Q: What is the target, and where does the binder sit?

A: It is an acyl carrier protein from Ruminococcus gnavus. An antibody Fv covers a patch of helix and loops where hydrophobic side chains lie beside charged ones. All structures and outcomes here are computed, and none is measured.

Q: Here is the target sequence: MRYRNMEIENEIRKIVCSHVDVVLDPDKIQNNGTFDLLGINSINFIRIIIELEEKYSCEFDIDMLSFDAYPNFGEFVKYVKSIVPEN

And the starting Fv: VH: EVQLLESGGGLVQPGGSLRLSCAASGFTVRKSEMSWVRQAPGKGLEWVSAITPGIGLTYYADSVKGRFTISRDNSKNTLYLQMNSLRAEDTAVYYCARGLLLTTSPNELWGRGTLVTVSS VL: QSVLTQPPSVSAAPGQKVTISCSGSSSNIGKDSVSWYQQLPGTAPKLLIYDNSKRPSGIPDRFSGSKSGTSATLGITGLQTGDEADYYCGTADVSLKAFVFGGGTKLTVL

Backbone model:
Amino acid sequence: MRYRNMEIENEIRKIVCSHVDVVLDPDKIQNNGTFDLLGINSINFIRIIIELEEKYSCEFDIDMLSFDAYPNFGEFVKYVKSIVPEN
Amino acid sequence: EVQLLESGGGLVQPGGSLRLSCAASGFTVRKSEMSWVRQAPGKGLEWVSAITPGIGLTYYADSVKGRFTISRDNSKNTLYLQMNSLRAEDTAVYYCARGLLLTTSPNELWGRGTLVTVSS
Amino acid sequence: QSVLTQPPSVSAAPGQKVTISCSGSSSNIGKDSVSWYQQLPGTAPKLLIYDNSKRPSGIPDRFSGSKSGTSATLGITGLQTGDEADYYCGTADVSLKAFVFGGGTKLTVL
Repeated sequence: MRYRNMEIENEIRKIVCSHVDVVLDPDKIQNNGTFDLLGINSINFIRIIIELEEKYSCEFDIDMLSFDAYPNFGEFVKYVKSIVPEN
Repeated sequence: EVQLLESGGGLVQPGGSLRLSCAASGFTVRKSEMSWVRQAPGKGLEWVSAITPGIGLTYYADSVKGRFTISRDNSKNTLYLQMNSLRAEDTAVYYCARGLLLTTSPNELWGRGTLVTVSS
Repeated sequence: QSVLTQPPSVSAAPGQKVTISCSGSSSNIGKDSVSWYQQLPGTAPKLLIYDNSKRPSGIPDRFSGSKSGTSATLGITGLQTGDEADYYCGTADVSLKAFVFGGGTKLTVL
């Protein structure tokens, strides 16, 4: 559903911003932006994953637990949408 | 009630091994970050290890890397710490905890601890 | 060798105020949230403050926390004899990929 997909992306943006040390506007995260420019590290990335897994009752694949697996933010959003269960 | 109960402490010689257990009740270990923290007699707290919810990535303090292994048995709702190549400086009360490294939450929980003594 | 530095002891009279400092670095307090723990004699540690300044249910508002730069502070007002304990700060360190504690501060209520 298009509305649900927009809600998921908005929630991903909020969750990402809540775990980085810098103050970010969720709406200003660029889809082609890389995680190192967002202040993501190996600790806060796992926290983002844990919160998303709890919120959407999903589990990331083992090879997708590193922020290095994602060329940019847009690819992270695409992956998360692909593993969130449908209603 | 929500509880953590450690067991398996005791006296062991240097170079020996010991496995600590932490039985959890009132919540699911697989769905929680679980940690071990130790406190040598008269000393401060030292974080030892953690395991993530879900798939179970593990983290270790440098002081124990290669010697200690954190694990869990989800069917028994139990956390473990396998301690090998024990040294005198590993003598401590070992606490099991929910949270710490990855989870900043008011629902953090600590057990009562179990004493490990490493002595000749 | 504590990664986070705390004064070894502080003291004050009942009813007074005390602060306990915690000094870290850009790899820990500078990048991550701080928790504070109370350890009463002979007991396990108990969470007092999480996420720099938030209190779990049951912790009175006379306990407060704050963070600035690479340092954090625990404040305790209206001191009671039951507050005599060891106090620890703790946070993640991104370089070590570990949780780290301060060396602890013994509070004496005179």

How are residues named?

A: H: and L: mark the binder's heavy and light chains; target residues have no prefix. Numbering is sequential along each chain.

Q: The first round is H:Leu102→Gly. What happens?

A: This CDR-H3 leucine lies against Ile46, Arg47 and Ile50, and its backbone hydrogen-bonds to Arg47. The mutation is a large predicted loss. No reliable pose emerges, probably because glycine leaves that hydrophobic surface uncovered and loosens the loop.

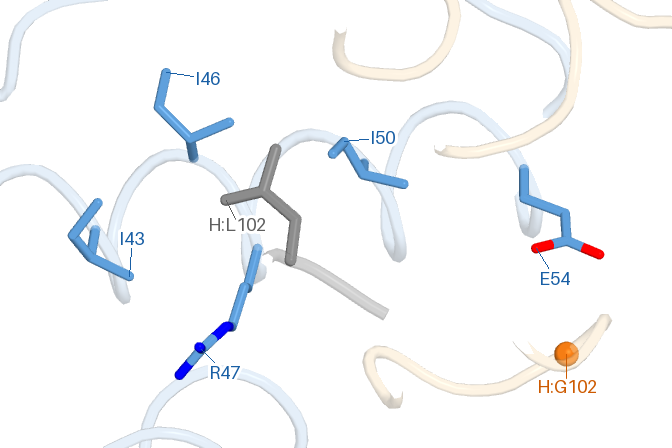
H:Leu102→Gly on the earlier pose near Ile46, Arg47 and Ile50, with the old side chain gray, the new one orange and target residues blue. The close-ups each come from a single predicted structure, whose polar contacts are dashed; the text counts only contacts that most of the models share.

Q: And H:Pro53→Phe?

A: The proline, in CDR-H2, rests on Ile50. Phenylalanine scores below it, with no dependable placement. The compact proline may fit where a large aromatic ring cannot.

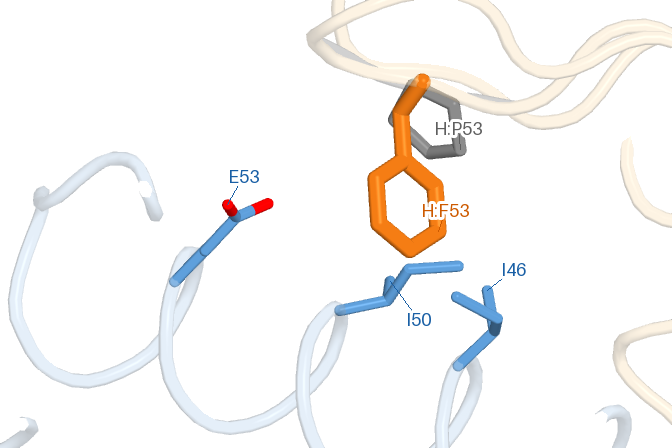
H:Pro53→Phe on the earlier pose, with Ile46, Ile50 and Glu53.

Q: What about H:Tyr59→Val/L:Asp32→Thr?

A: The tyrosine grazes Ile43 and Ile46, while the CDR-L1 aspartate forms a salt bridge with Arg47. The pair is far inferior by the score, and its pose is uncertain. Removing the charge opposite Arg47 is a plausible cause, but either mutation could be responsible.

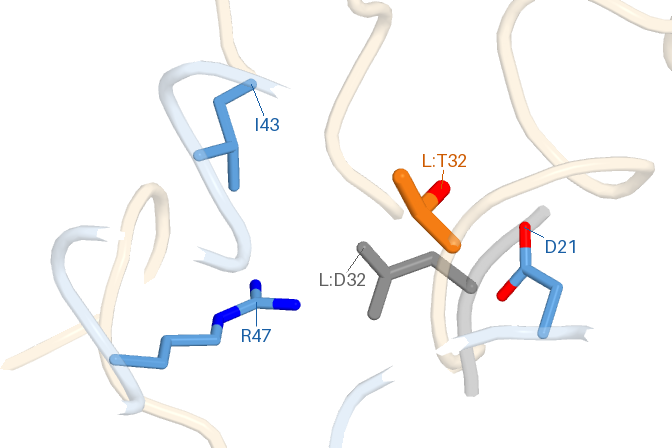
L:Asp32→Thr with Asp21, Ile43 and Arg47.

Q: How does H:Leu102→Phe fare?

A: It replaces the leucine covering Ile46, Arg47 and Ile50, and brings a predicted gain, becoming the best design so far. Phenylalanine keeps those contacts and the backbone hydrogen bond, and also reaches Ile43. Its broad ring likely covers the isoleucine cluster more fully.

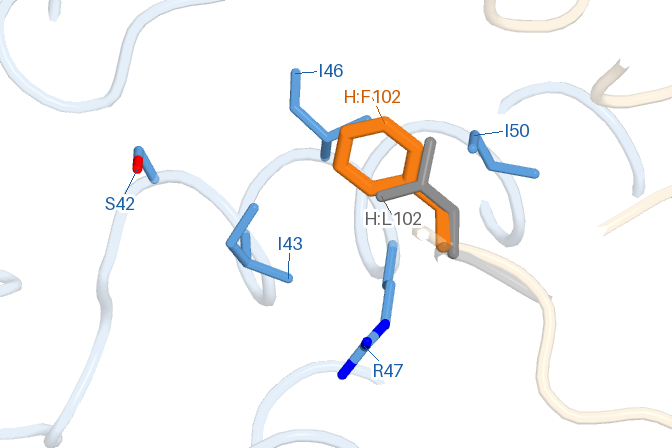
H:Leu102→Phe among Ile43, Ile46, Arg47 and Ile50.

Q: Building on that, what does H:Thr52→Phe do?

A: This CDR-H2 threonine only brushes Ile46. The variant scores far below the best design so far and cannot be placed confidently. There may be too little room for a ring here.

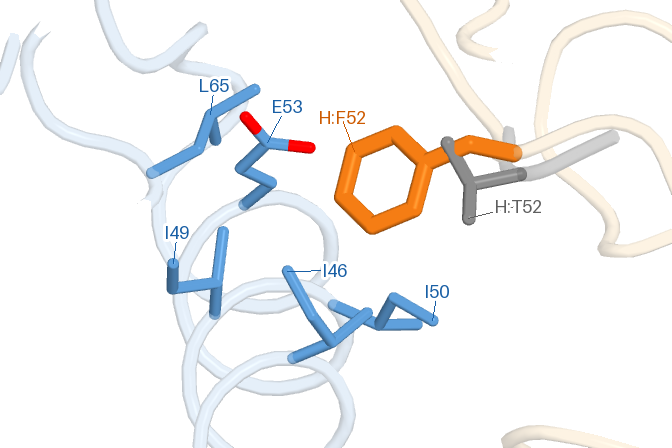
H:Thr52→Phe near Ile46, Ile49, Ile50 and Leu65.

Q: And L:Ser33→Pro?

A: The serine, in CDR-L1, has no consistent contact with the target. Proline is superior by the score and is carried forward. It merely skims Arg47, so contacts explain little; it may steady the loop that presents L:Asp32 to that arginine.

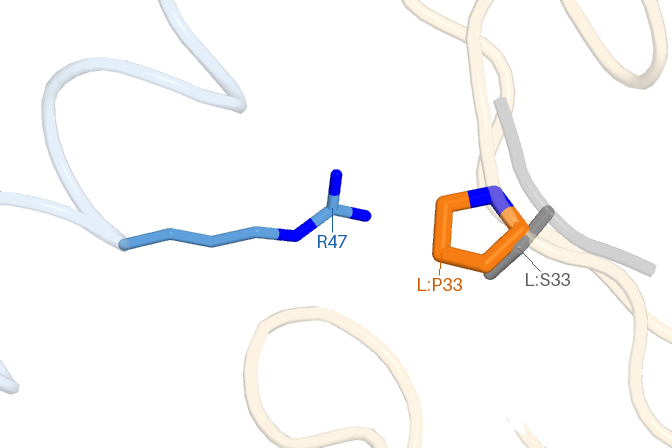
L:Ser33→Pro beside Arg47.

Q: What comes of H:Arg30→Lys/H:Pro53→Phe?

A: The CDR-H1 arginine makes a salt bridge with Glu59, and the proline meets Ile50. A large predicted loss follows, with no trustworthy pose. The phenylalanine was already unfavorable alone, though in an earlier design, so the lysine's share is unclear.

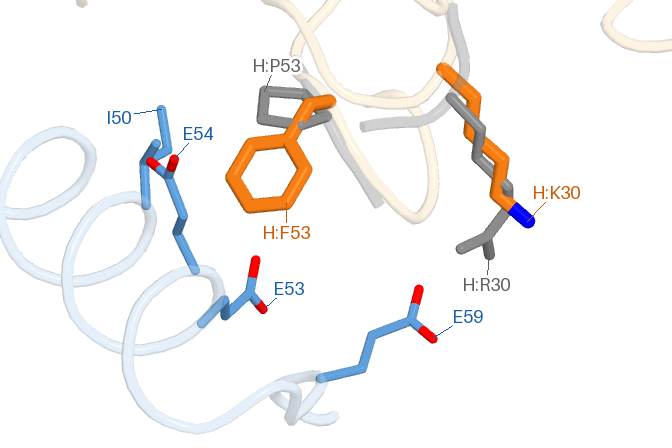
H:Arg30→Lys/H:Pro53→Phe with Ile50, Glu53, Glu54 and Glu59.

Q: What about H:Tyr59→Lys/L:Gly30→Tyr?

A: The heavy-chain tyrosine lightly touches Ile46, as the CDR-L1 glycine does Asp21. This round scores far below the best design so far. The pose shifts: H:Lys59 finds no steady partner, L:Tyr30 only grazes Asp21, and L:Val94 loses its packing against Ile43. That lost hydrophobic contact may contribute, but neither mutation can be singled out.

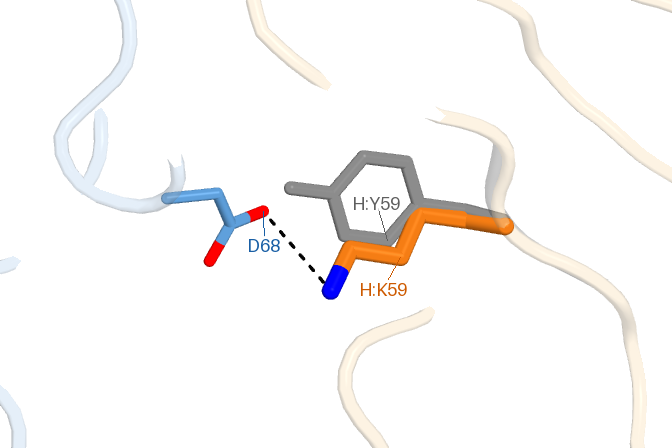
H:Tyr59→Lys near Asp68, with the old binder overlaid on the new pose.

Q: And H:Pro53→Arg?

A: This again replaces the proline on Ile50. Arginine is far inferior by the score, and no clear pose results. Despite nearby target glutamates, the position seems to need proline's compactness or its constraint on the backbone, which would also explain the phenylalanine result.

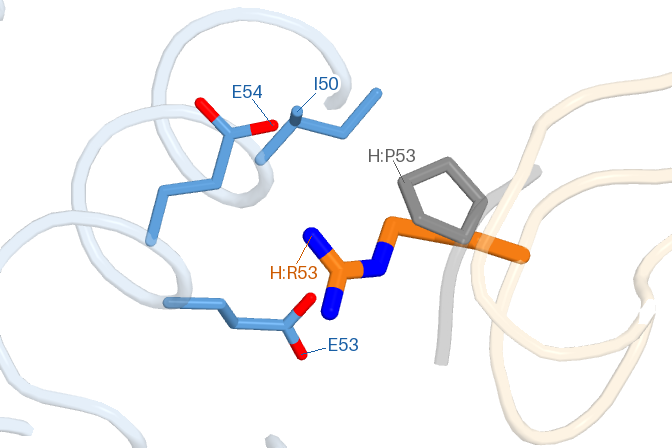
H:Pro53→Arg with Ile50, Glu53 and Glu54.

Q: How about L:Val94→Thr?

A: The valine, in CDR-L3, sits against Asn41 and Ile43. The change is a predicted loss, although threonine keeps both contacts. It has a similar shape but trades a methyl for a hydroxyl, which probably suits the nonpolar Ile43 less well.

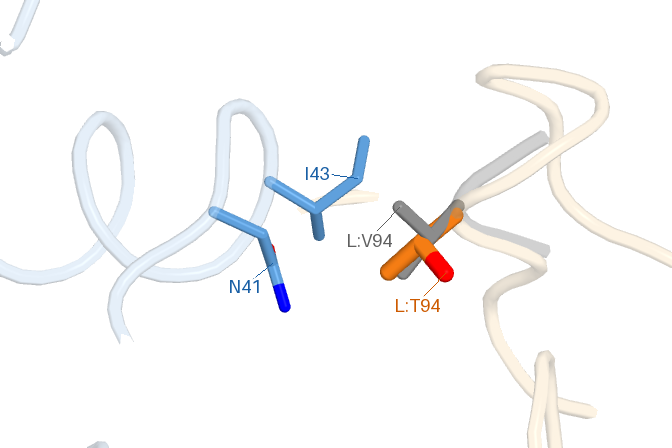
L:Val94→Thr beside Asn41 and Ile43.

Q: What does H:Leu101→Tyr do?

A: In the best design so far, this CDR-H3 residue hydrogen-bonds to Arg47 through its backbone. Tyrosine scores far below leucine, leaving the pose unresolved. A backbone bond alone does not explain that; perhaps the larger side chain displaces the loop carrying H:Phe102.

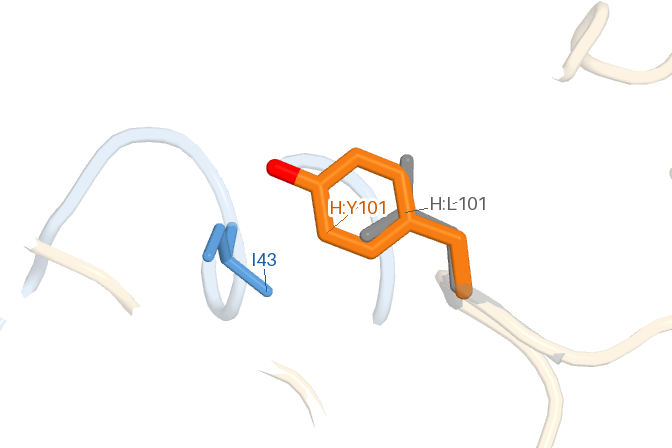
H:Leu101→Tyr near Ile43.

Q: And H:Tyr59→Arg/L:Ala92→Gly?

A: Both make glancing contacts, the tyrosine with Ile46 and the CDR-L3 alanine with Ile43 and Arg47. The predicted loss is large, and there is no reliable pose. These residues may support neighboring loops, but their effects cannot be separated.

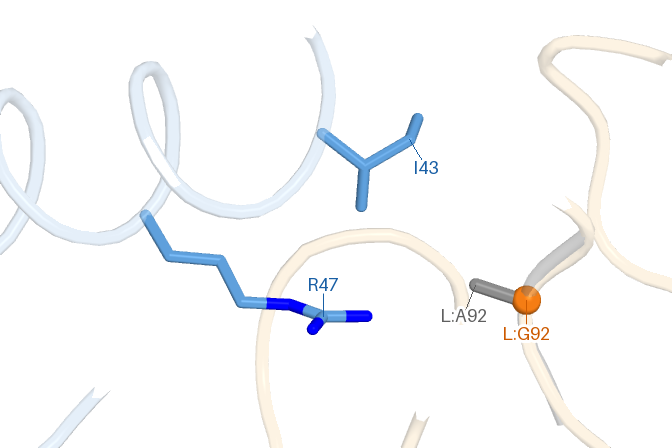
L:Ala92→Gly on the earlier pose, with Ile43 and Arg47.

Q: What happens with H:Phe102→Met?

A: The ring spans Ile43, Ile46, Arg47 and Ile50. By the score, methionine is far inferior, and its placement is uncertain. Hydrophobicity alone seems insufficient: a flexible, unbranched chain may fill this space poorly.

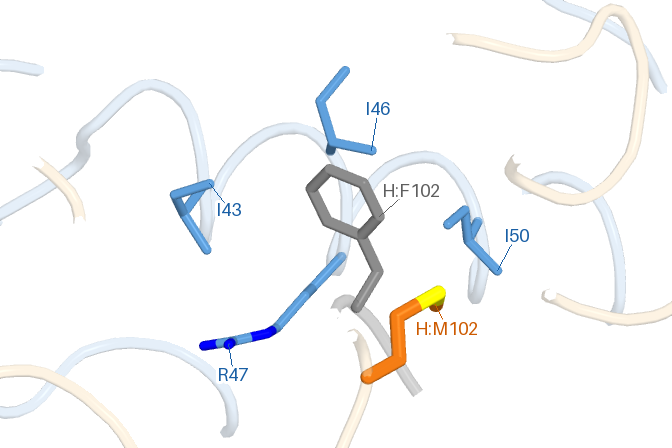
H:Phe102→Met on the earlier pose, among Ile43, Ile46, Arg47 and Ile50.

Q: And H:Ile55→Val?

A: At this stage the CDR-H2 isoleucine leans on Ile62. The score is essentially unchanged, and isoleucine stays. Valine makes the same contact, suggesting that the extra carbon matters little.

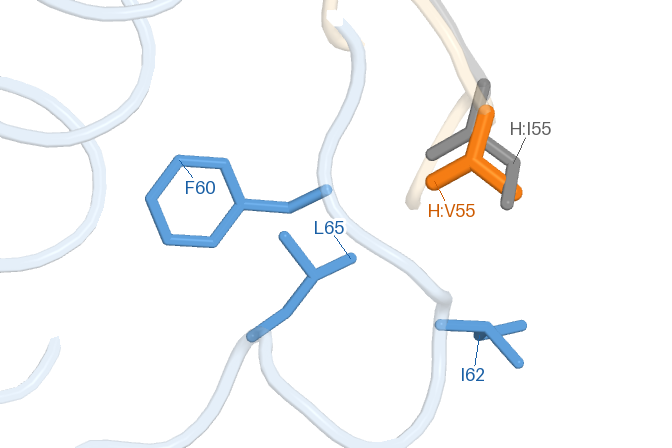
H:Ile55→Val near Phe60, Ile62 and Leu65.

Q: What about H:Phe102→Ala?

A: This removes the ring from Ile43, Ile46, Arg47 and Ile50. It produces a large predicted loss and no convincing pose. Like glycine, alanine is presumably too small to cover the patch.

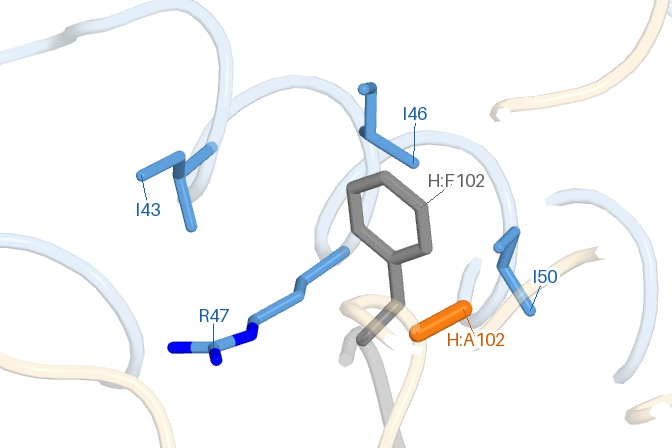
H:Phe102→Ala with Ile43, Ile46, Arg47 and Ile50.

Q: How does H:Gly54→Lys/L:Lys97→Glu fare?

A: The CDR-H2 glycine just reaches Glu59, and the CDR-L3 lysine brushes Ser42 and Ile43. The pair scores above the best design so far and is kept. H:Lys54 hydrogen-bonds to the backbones of Glu53 and Cys58 and lies against Glu53 and Glu59, while L:Glu97 hydrogen-bonds to Ser42. H:Ile55 also exchanges Ile62 for Leu65. Lysine plausibly suits this acidic stretch, and glutamate readily accepts hydrogen bonds, but neither can take the credit alone.

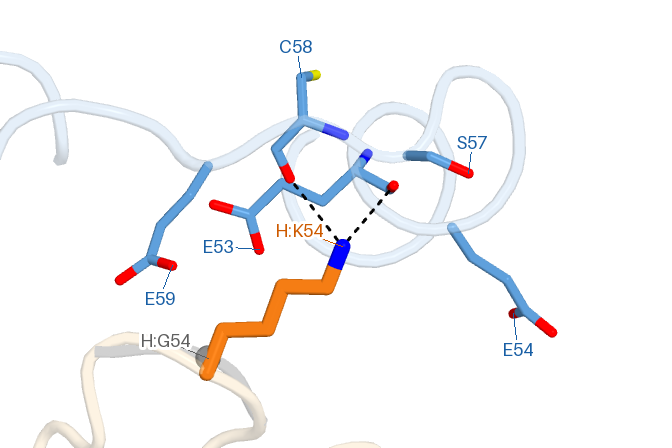
H:Gly54→Lys with Glu53, Cys58 and Glu59.

Q: Which design is best overall?

A: The one carrying H:Gly54→Lys/H:Leu102→Phe/L:Ser33→Pro/L:Lys97→Glu. It scores far above the start, and its interface is predicted with confidence.

Its sequence is: VH: EVQLLESGGGLVQPGGSLRLSCAASGFTVRKSEMSWVRQAPGKGLEWVSAITPKIGLTYYADSVKGRFTISRDNSKNTLYLQMNSLRAEDTAVYYCARGLLFTTSPNELWGRGTLVTVSS VL: QSVLTQPPSVSAAPGQKVTISCSGSSSNIGKDPVSWYQQLPGTAPKLLIYDNSKRPSGIPDRFSGSKSGTSATLGITGLQTGDEADYYCGTADVSLEAFVFGGGTKLTVL

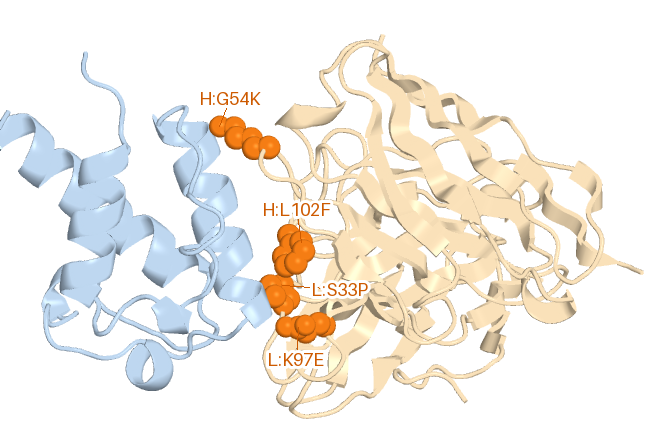
The final complex, with the target pale blue, the binder pale orange and side chains that differ from the start as orange spheres.

Q: So what does this target want from a binder?

A: The predictions favor a broad hydrophobic side chain at H:102 over Ile43, Ile46 and Ile50, with phenylalanine ahead of leucine. Compact H:Pro53 and nonpolar L:Val94 flank it. H:Ile55 and H:Leu57 cover Leu65, and valine appears tolerated at H:55.

The favored polar arrangement holds Arg47 with L:Asp32 and the backbones of H:Leu101 and H:Phe102, and pairs Glu59 with H:Arg30. Proline at L:33 is preferred, as are the hydrogen-bonding H:Lys54 and L:Glu97 taken together.

The predictions argue against glycine, alanine or methionine at H:102, bulky replacements at H:52, H:53 and H:101, and a hydroxyl at L:94. Keeping H:Tyr59, H:Arg30 and L:Asp32 looks prudent, though each was changed only alongside another mutation.